The target is the Stress-response A/B barrel domain-containing protein from Lentisphaera.

Target sequence: MKKLLFLCVVLLFVSCQSNRQPDPRIVHVVLTWLNEPTNEKHRNMVIKASEEFLKIPGVLDVGVGIPLMSDRDIVDDSFDVGIFLTFKTEEDLQAYIDHPDHQATVKLILKPLVKKIKVYDIVDL

Starting minibinder: DEEIRAALEDFRRAARKAKSREALEAIAEKVMPILMEDPDLDDEDIDEFFEYFSRGMARIASLN

However plausible they seem, all the structures and binding effects here were computed, not measured.

The first mutant combined L35R and L41M in the starting binder. L35, in helix 2, had no steady target contact, while the loop residue L41 lay against target K41. Predicted affinity was essentially unchanged. R35 stayed clear of the target, and M41 kept the packing and added a backbone hydrogen bond, suggesting that either flexible, nonpolar chain suited the spot. The starting design remained the parent.

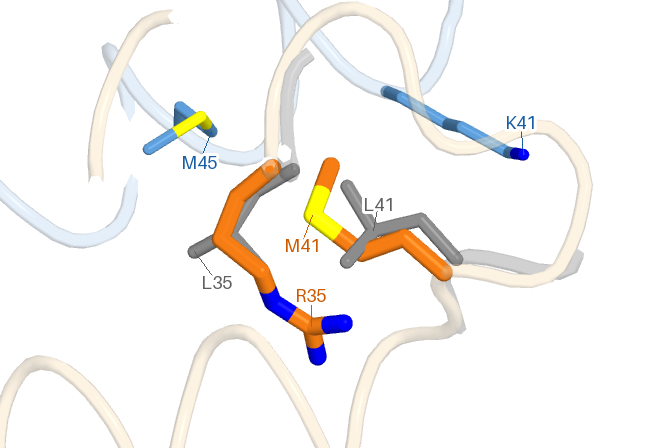
L41M and L35R near target K41 and M45, with old side chains gray, new ones orange and target residues blue. In every panel, a dashed line is a polar contact in that particular model; some don't hold up in repeat predictions, and the text doesn't count them.

E29D shortened a helix 2 side chain that rested on target L108, and L35D accompanied it. Predicted binding was much weaker, and the complex could not be modelled reliably. Aspartate is a poor helix former, so two of them may have unsettled helix 2.

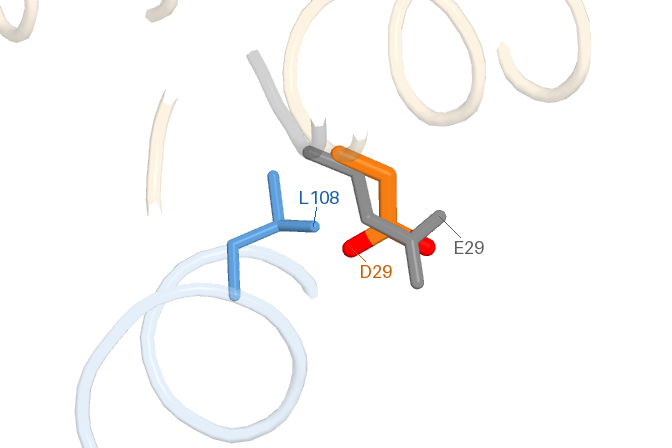
E29D beside target L108.

R21F and M57Y placed aromatic rings where binder R21 had touched target P100 and binder M57, in helix 3, had touched target D101. The mutant scored below the parent. With no dependable model of the complex, neither ring could be singled out.

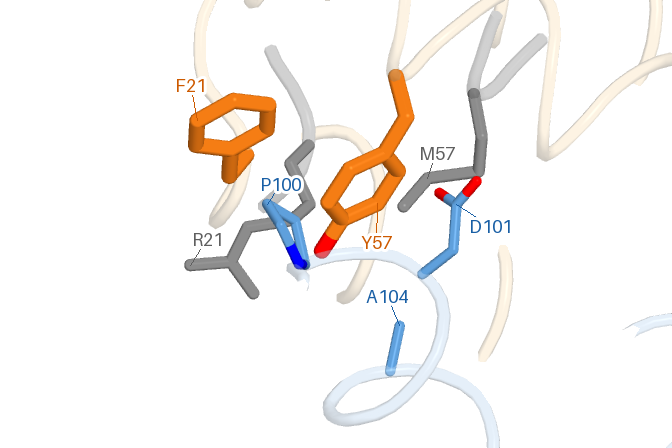
M57Y and R21F with target P100, D101 and A104.

E25I and E29R removed two acids from helix 2. Both had contacted target L108, and E25 also reached target A104. The mutant scored level with the parent. I25 kept the A104 contact, R29 only grazed target K107 and L108, and binder A28 settled against L108. Neither negative charge seemed essential.

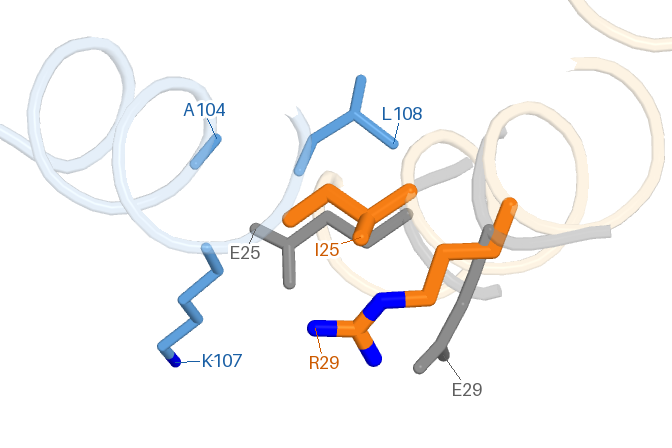
E25I and E29R facing target A104, K107 and L108.

In the binder's loop, P39M replaced a proline whose backbone hydrogen-bonded to target K41, and D40S replaced an aspartate that brushed the same lysine. Predicted affinity hardly moved. M39 made only a glancing contact and S40 no steady one, so the original contacts probably contributed little.

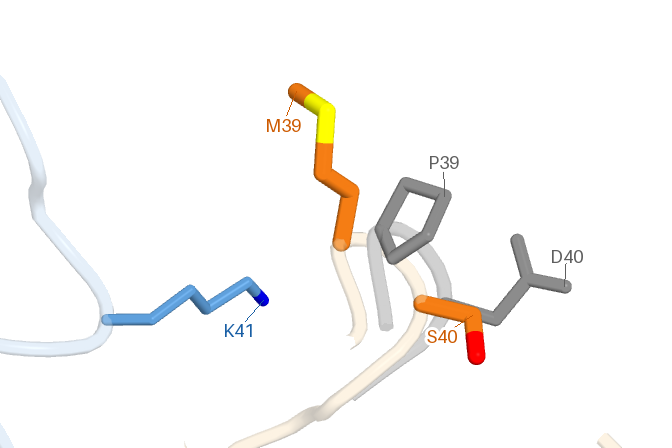
P39M and D40S near target K41.

E29Q put an amide in place of the acid lying on target L108, while L35S shrank the noncontacting leucine. Together they were predicted to weaken binding, and the binder's placement became uncertain. Since position 29 had tolerated losing its charge, one possibility is that position 35 needed a long side chain, as in leucine or arginine, to support the fold.

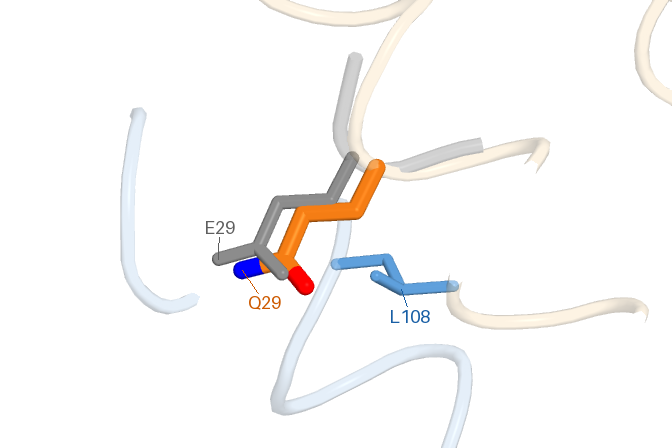
E29Q next to target L108.

L41F enlarged the loop residue on target K41, and F53V trimmed the helix 3 ring on target L108. Predicted affinity fell, and no convincing binding mode emerged. Valine offers less nonpolar surface and fits helices less well, though the rigid ring in the loop could equally have been responsible.

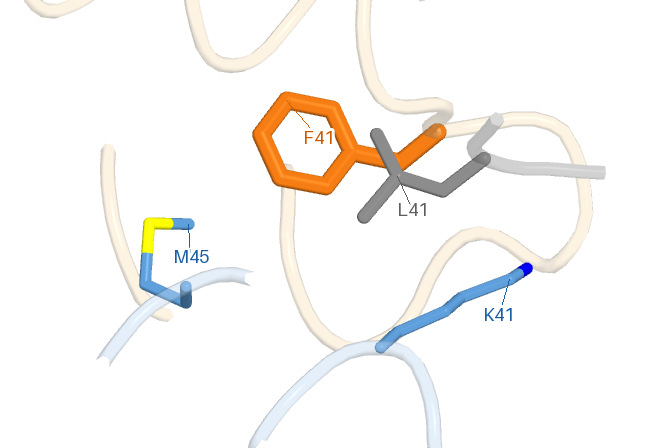
L41F with target K41 and M45.

The next mutant carried P39W, at the proline bonded to target K41, and F49L, at a helix 3 ring that just reached target I109. It scored below the parent and had no well-defined position on the target. The modest original contacts did not explain the decline.

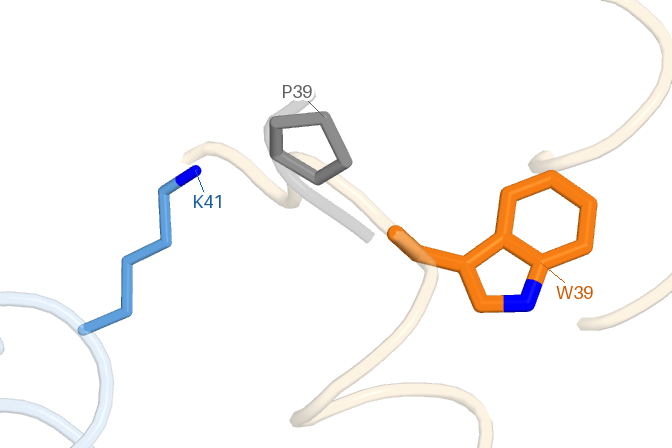
P39W near target K41, with the mutant overlaid on the parent's pose.

M32S and I46W altered two binder residues flanking target M45. M32 had also touched target I109, and I46 target K48. Predicted binding was weaker, without a trustworthy structure. Tryptophan may have been too bulky, or serine too polar, for this largely nonpolar patch.

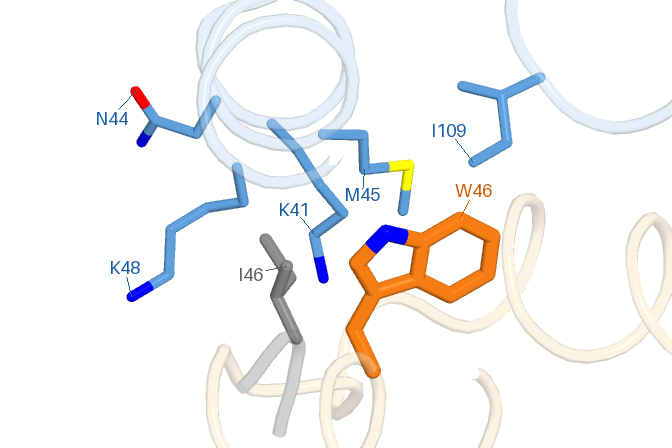
I46W among target K41, N44, M45, K48 and I109.

E25R reversed the charge of the residue on target A104 and L108, and F53D turned the ring on L108 into an acid. Predicted affinity fell, and the docking was uncertain. A carboxylate is costly to bury against leucine, which made F53D the likelier cause, although it was not tested alone.

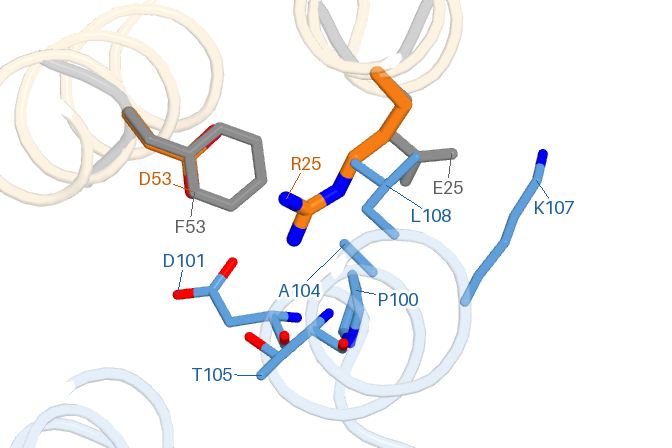
E25R and F53D near target A104, T105 and L108, with the mutant overlaid on the parent's pose.

D43S and M57D changed opposite ends of helix 3, where D43 hydrogen-bonded to target N44 and M57 lay on target D101. The pair was predicted to weaken binding and gave no reliable complex. Shortening position 43 may have broken its bond, and D57 may have been repelled by D101.

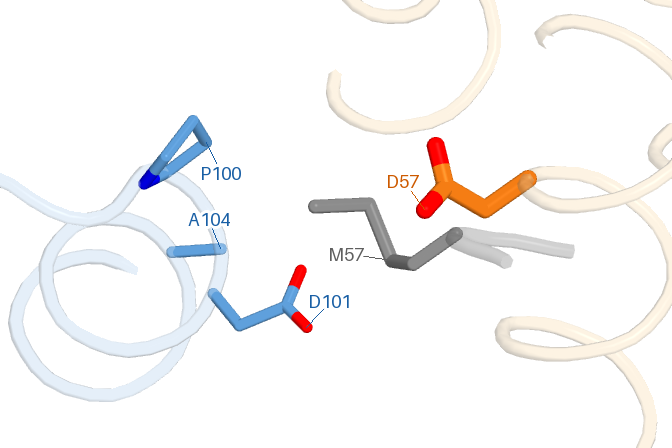
M57D with target P100, D101 and A104.

L41Y put a tyrosine at the loop contact with target K41. Its partner, F50Y, added a hydroxyl to the binder ring nestled among target M45, K48, A49, E52 and I109. This mutant scored below the parent, with its placement unresolved. A buried, unpaired hydroxyl could account for that, but so could a ring at position 41, a feature shared with the earlier L41F mutant.

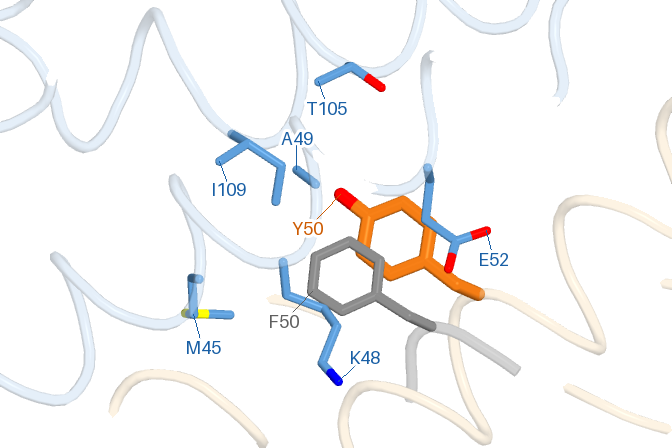
F50Y surrounded by target M45, K48, A49, E52, T105 and I109.

M36I changed a helix 2 residue that contacted target H42, M45 and L113, and D42S changed a loop residue with no steady contact. Predicted affinity rose sharply, and this mutant became the parent. I36 kept all three neighbors and added a backbone hydrogen bond to H42, while S42 only skimmed target K41. Binder D43 gained a salt bridge to that lysine, and binder I46 shifted toward it from target K48. The more rigid isoleucine may have seated the helix better, or the serine may have adjusted the start of helix 3; their shares could not be separated.

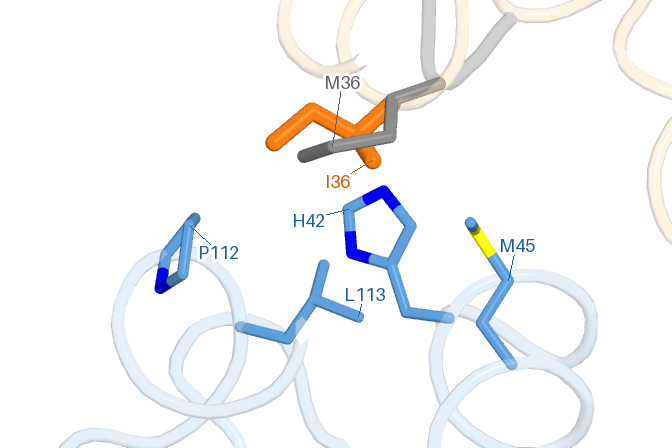
M36I with target H42, M45, P112 and L113.

I46A cut back a binder residue now touching target K41, N44 and M45, and F49W enlarged a ring now resting on target I109. Predicted binding was far weaker. A46 reached only M45, and although W49 contacted both L108 and I109, binder R21 lost a salt bridge to target D101 and binder S54 its hydrogen bond to target K55. Removing bulk in one place and adding it in another probably disturbed the fit.

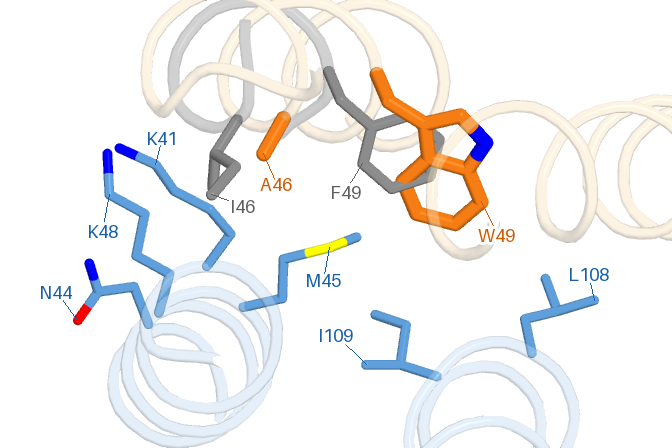
I46A and F49W against target K41, N44, M45, K48, L108 and I109.

M32A removed most of a side chain spanning target M45, L108 and I109, and M57F replaced the methionine on target D101. The mutant scored above the parent and succeeded it, retaining M36I and D42S. A32 scarcely reached L108, but F57 lay on target A104 and binder F53 gained contact with target T105. A flat ring over a small alanine is a plausible match, and the smaller residue 32 may have let the helices settle, though neither mutation was isolated. The earlier declines with serine at 32 and tyrosine at 57 could thus have reflected their hydroxyls or their partner mutations.

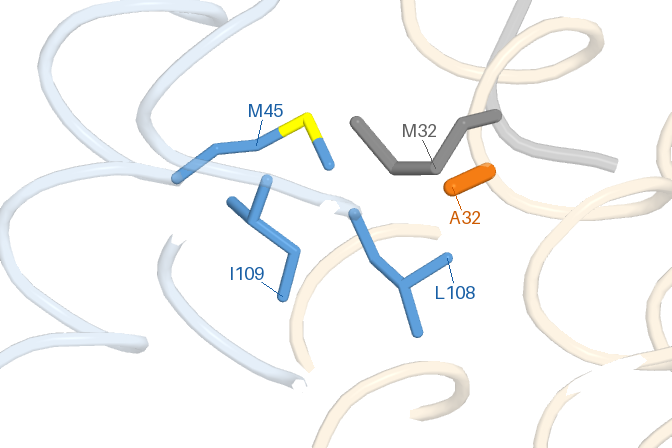
M32A opposite target M45, L108 and I109.

E29W and A32E enlarged two helix 2 residues, the first lying on target L108 and the second just within reach of it. Predicted affinity fell steeply. W29 still contacted L108 and E32 touched target P112, but binder F53 lost target T105 and binder D43 no longer packed against target K41. A charge beside the nonpolar patch, or the added bulk, may have displaced the binder.

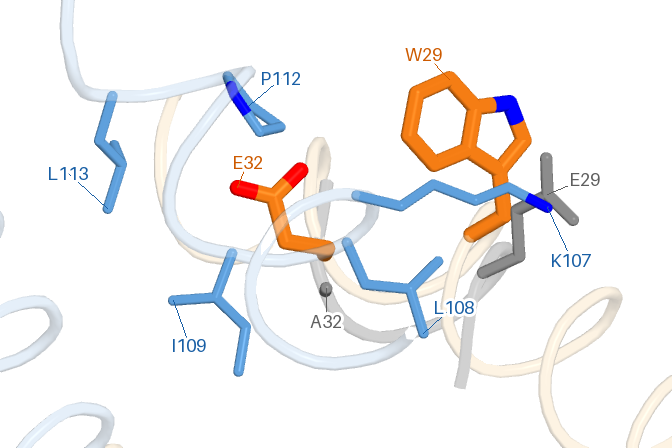
E29W and A32E near target K107, L108, I109, P112 and L113.

A15S changed a helix 1 residue with no steady target contact, and E29K reversed the charge on the side chain over target L108. Predicted binding was about the same, so the parent was kept. S15 stayed out of the interface and K29 still lay on L108, suggesting that this contact used the side chain's carbons more than its charge.

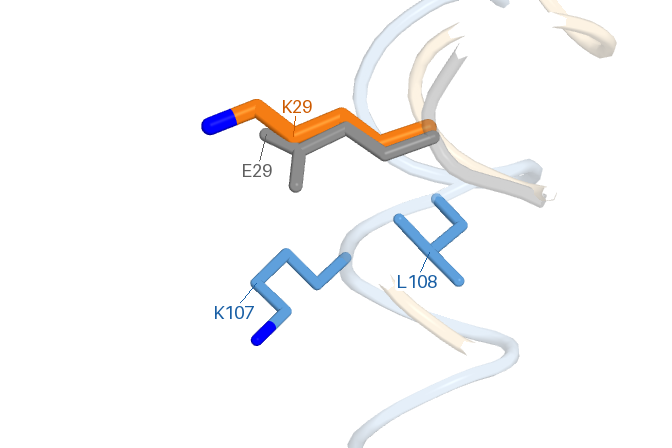
E29K beside target K107 and L108.

R21N shortened the arginine that touched target P100 and paired with target D101. I36Q introduced an amide at the residue that packed against target M45 and L113 and bonded to target H42. The mutant scored far below the parent and adopted a different pose. N21 merely brushed target Q103, while Q36 kept L113, lost M45 and made its backbone bond to target K41 instead. Losing both a salt bridge and a nonpolar anchor probably let the binder slip.

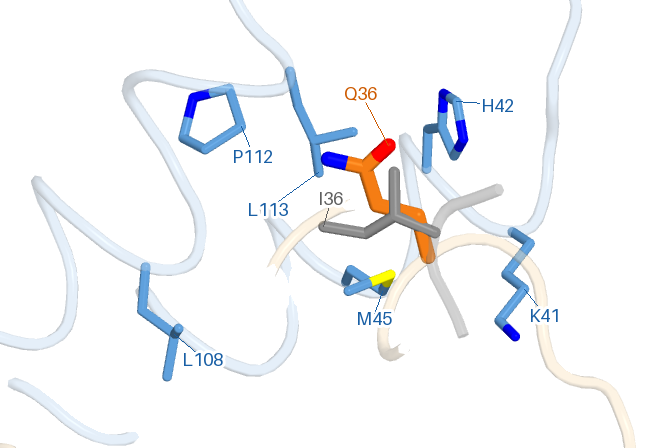
I36Q with target K41, H42, M45, L108, P112 and L113.

The best design carried M32A, M36I, D42S and M57F. Its interface was modelled with confidence, and its predicted binding was much stronger than that of the starting design.

Final minibinder: DEEIRAALEDFRRAARKAKSREALEAIAEKVAPILIEDPDLSDEDIDEFFEYFSRGFARIASLN

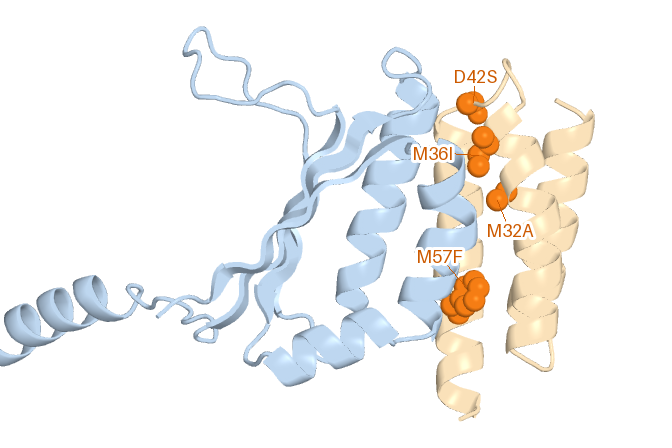
The final complex, with the target pale blue, the binder pale orange and the mutated side chains as orange spheres.

The predictions favored nonpolar cover for the target's helical face: binder I36 on target M45 and L113, binder I46 on target K41, N44 and M45, and binder phenylalanines 49, 50, 53 and 57 along target M45, A49, I109, T105 and A104. Alanine sufficed at binder position 32. Around this core, the favored design paired binder R21 with target D101, binder D43 with target K41 and N44, binder D47 with target K48, and binder S54 with target E52 and K55. Binder position 29 accepted either charge on a long side chain.

Because mutations came in pairs, the cautions are tentative. The predictions disfavored mutants with polar groups at binder positions 32, 36, 50, 53 or 57, small polar residues at 35, rings at 41, a much larger or smaller residue at 46, or the loss of R21.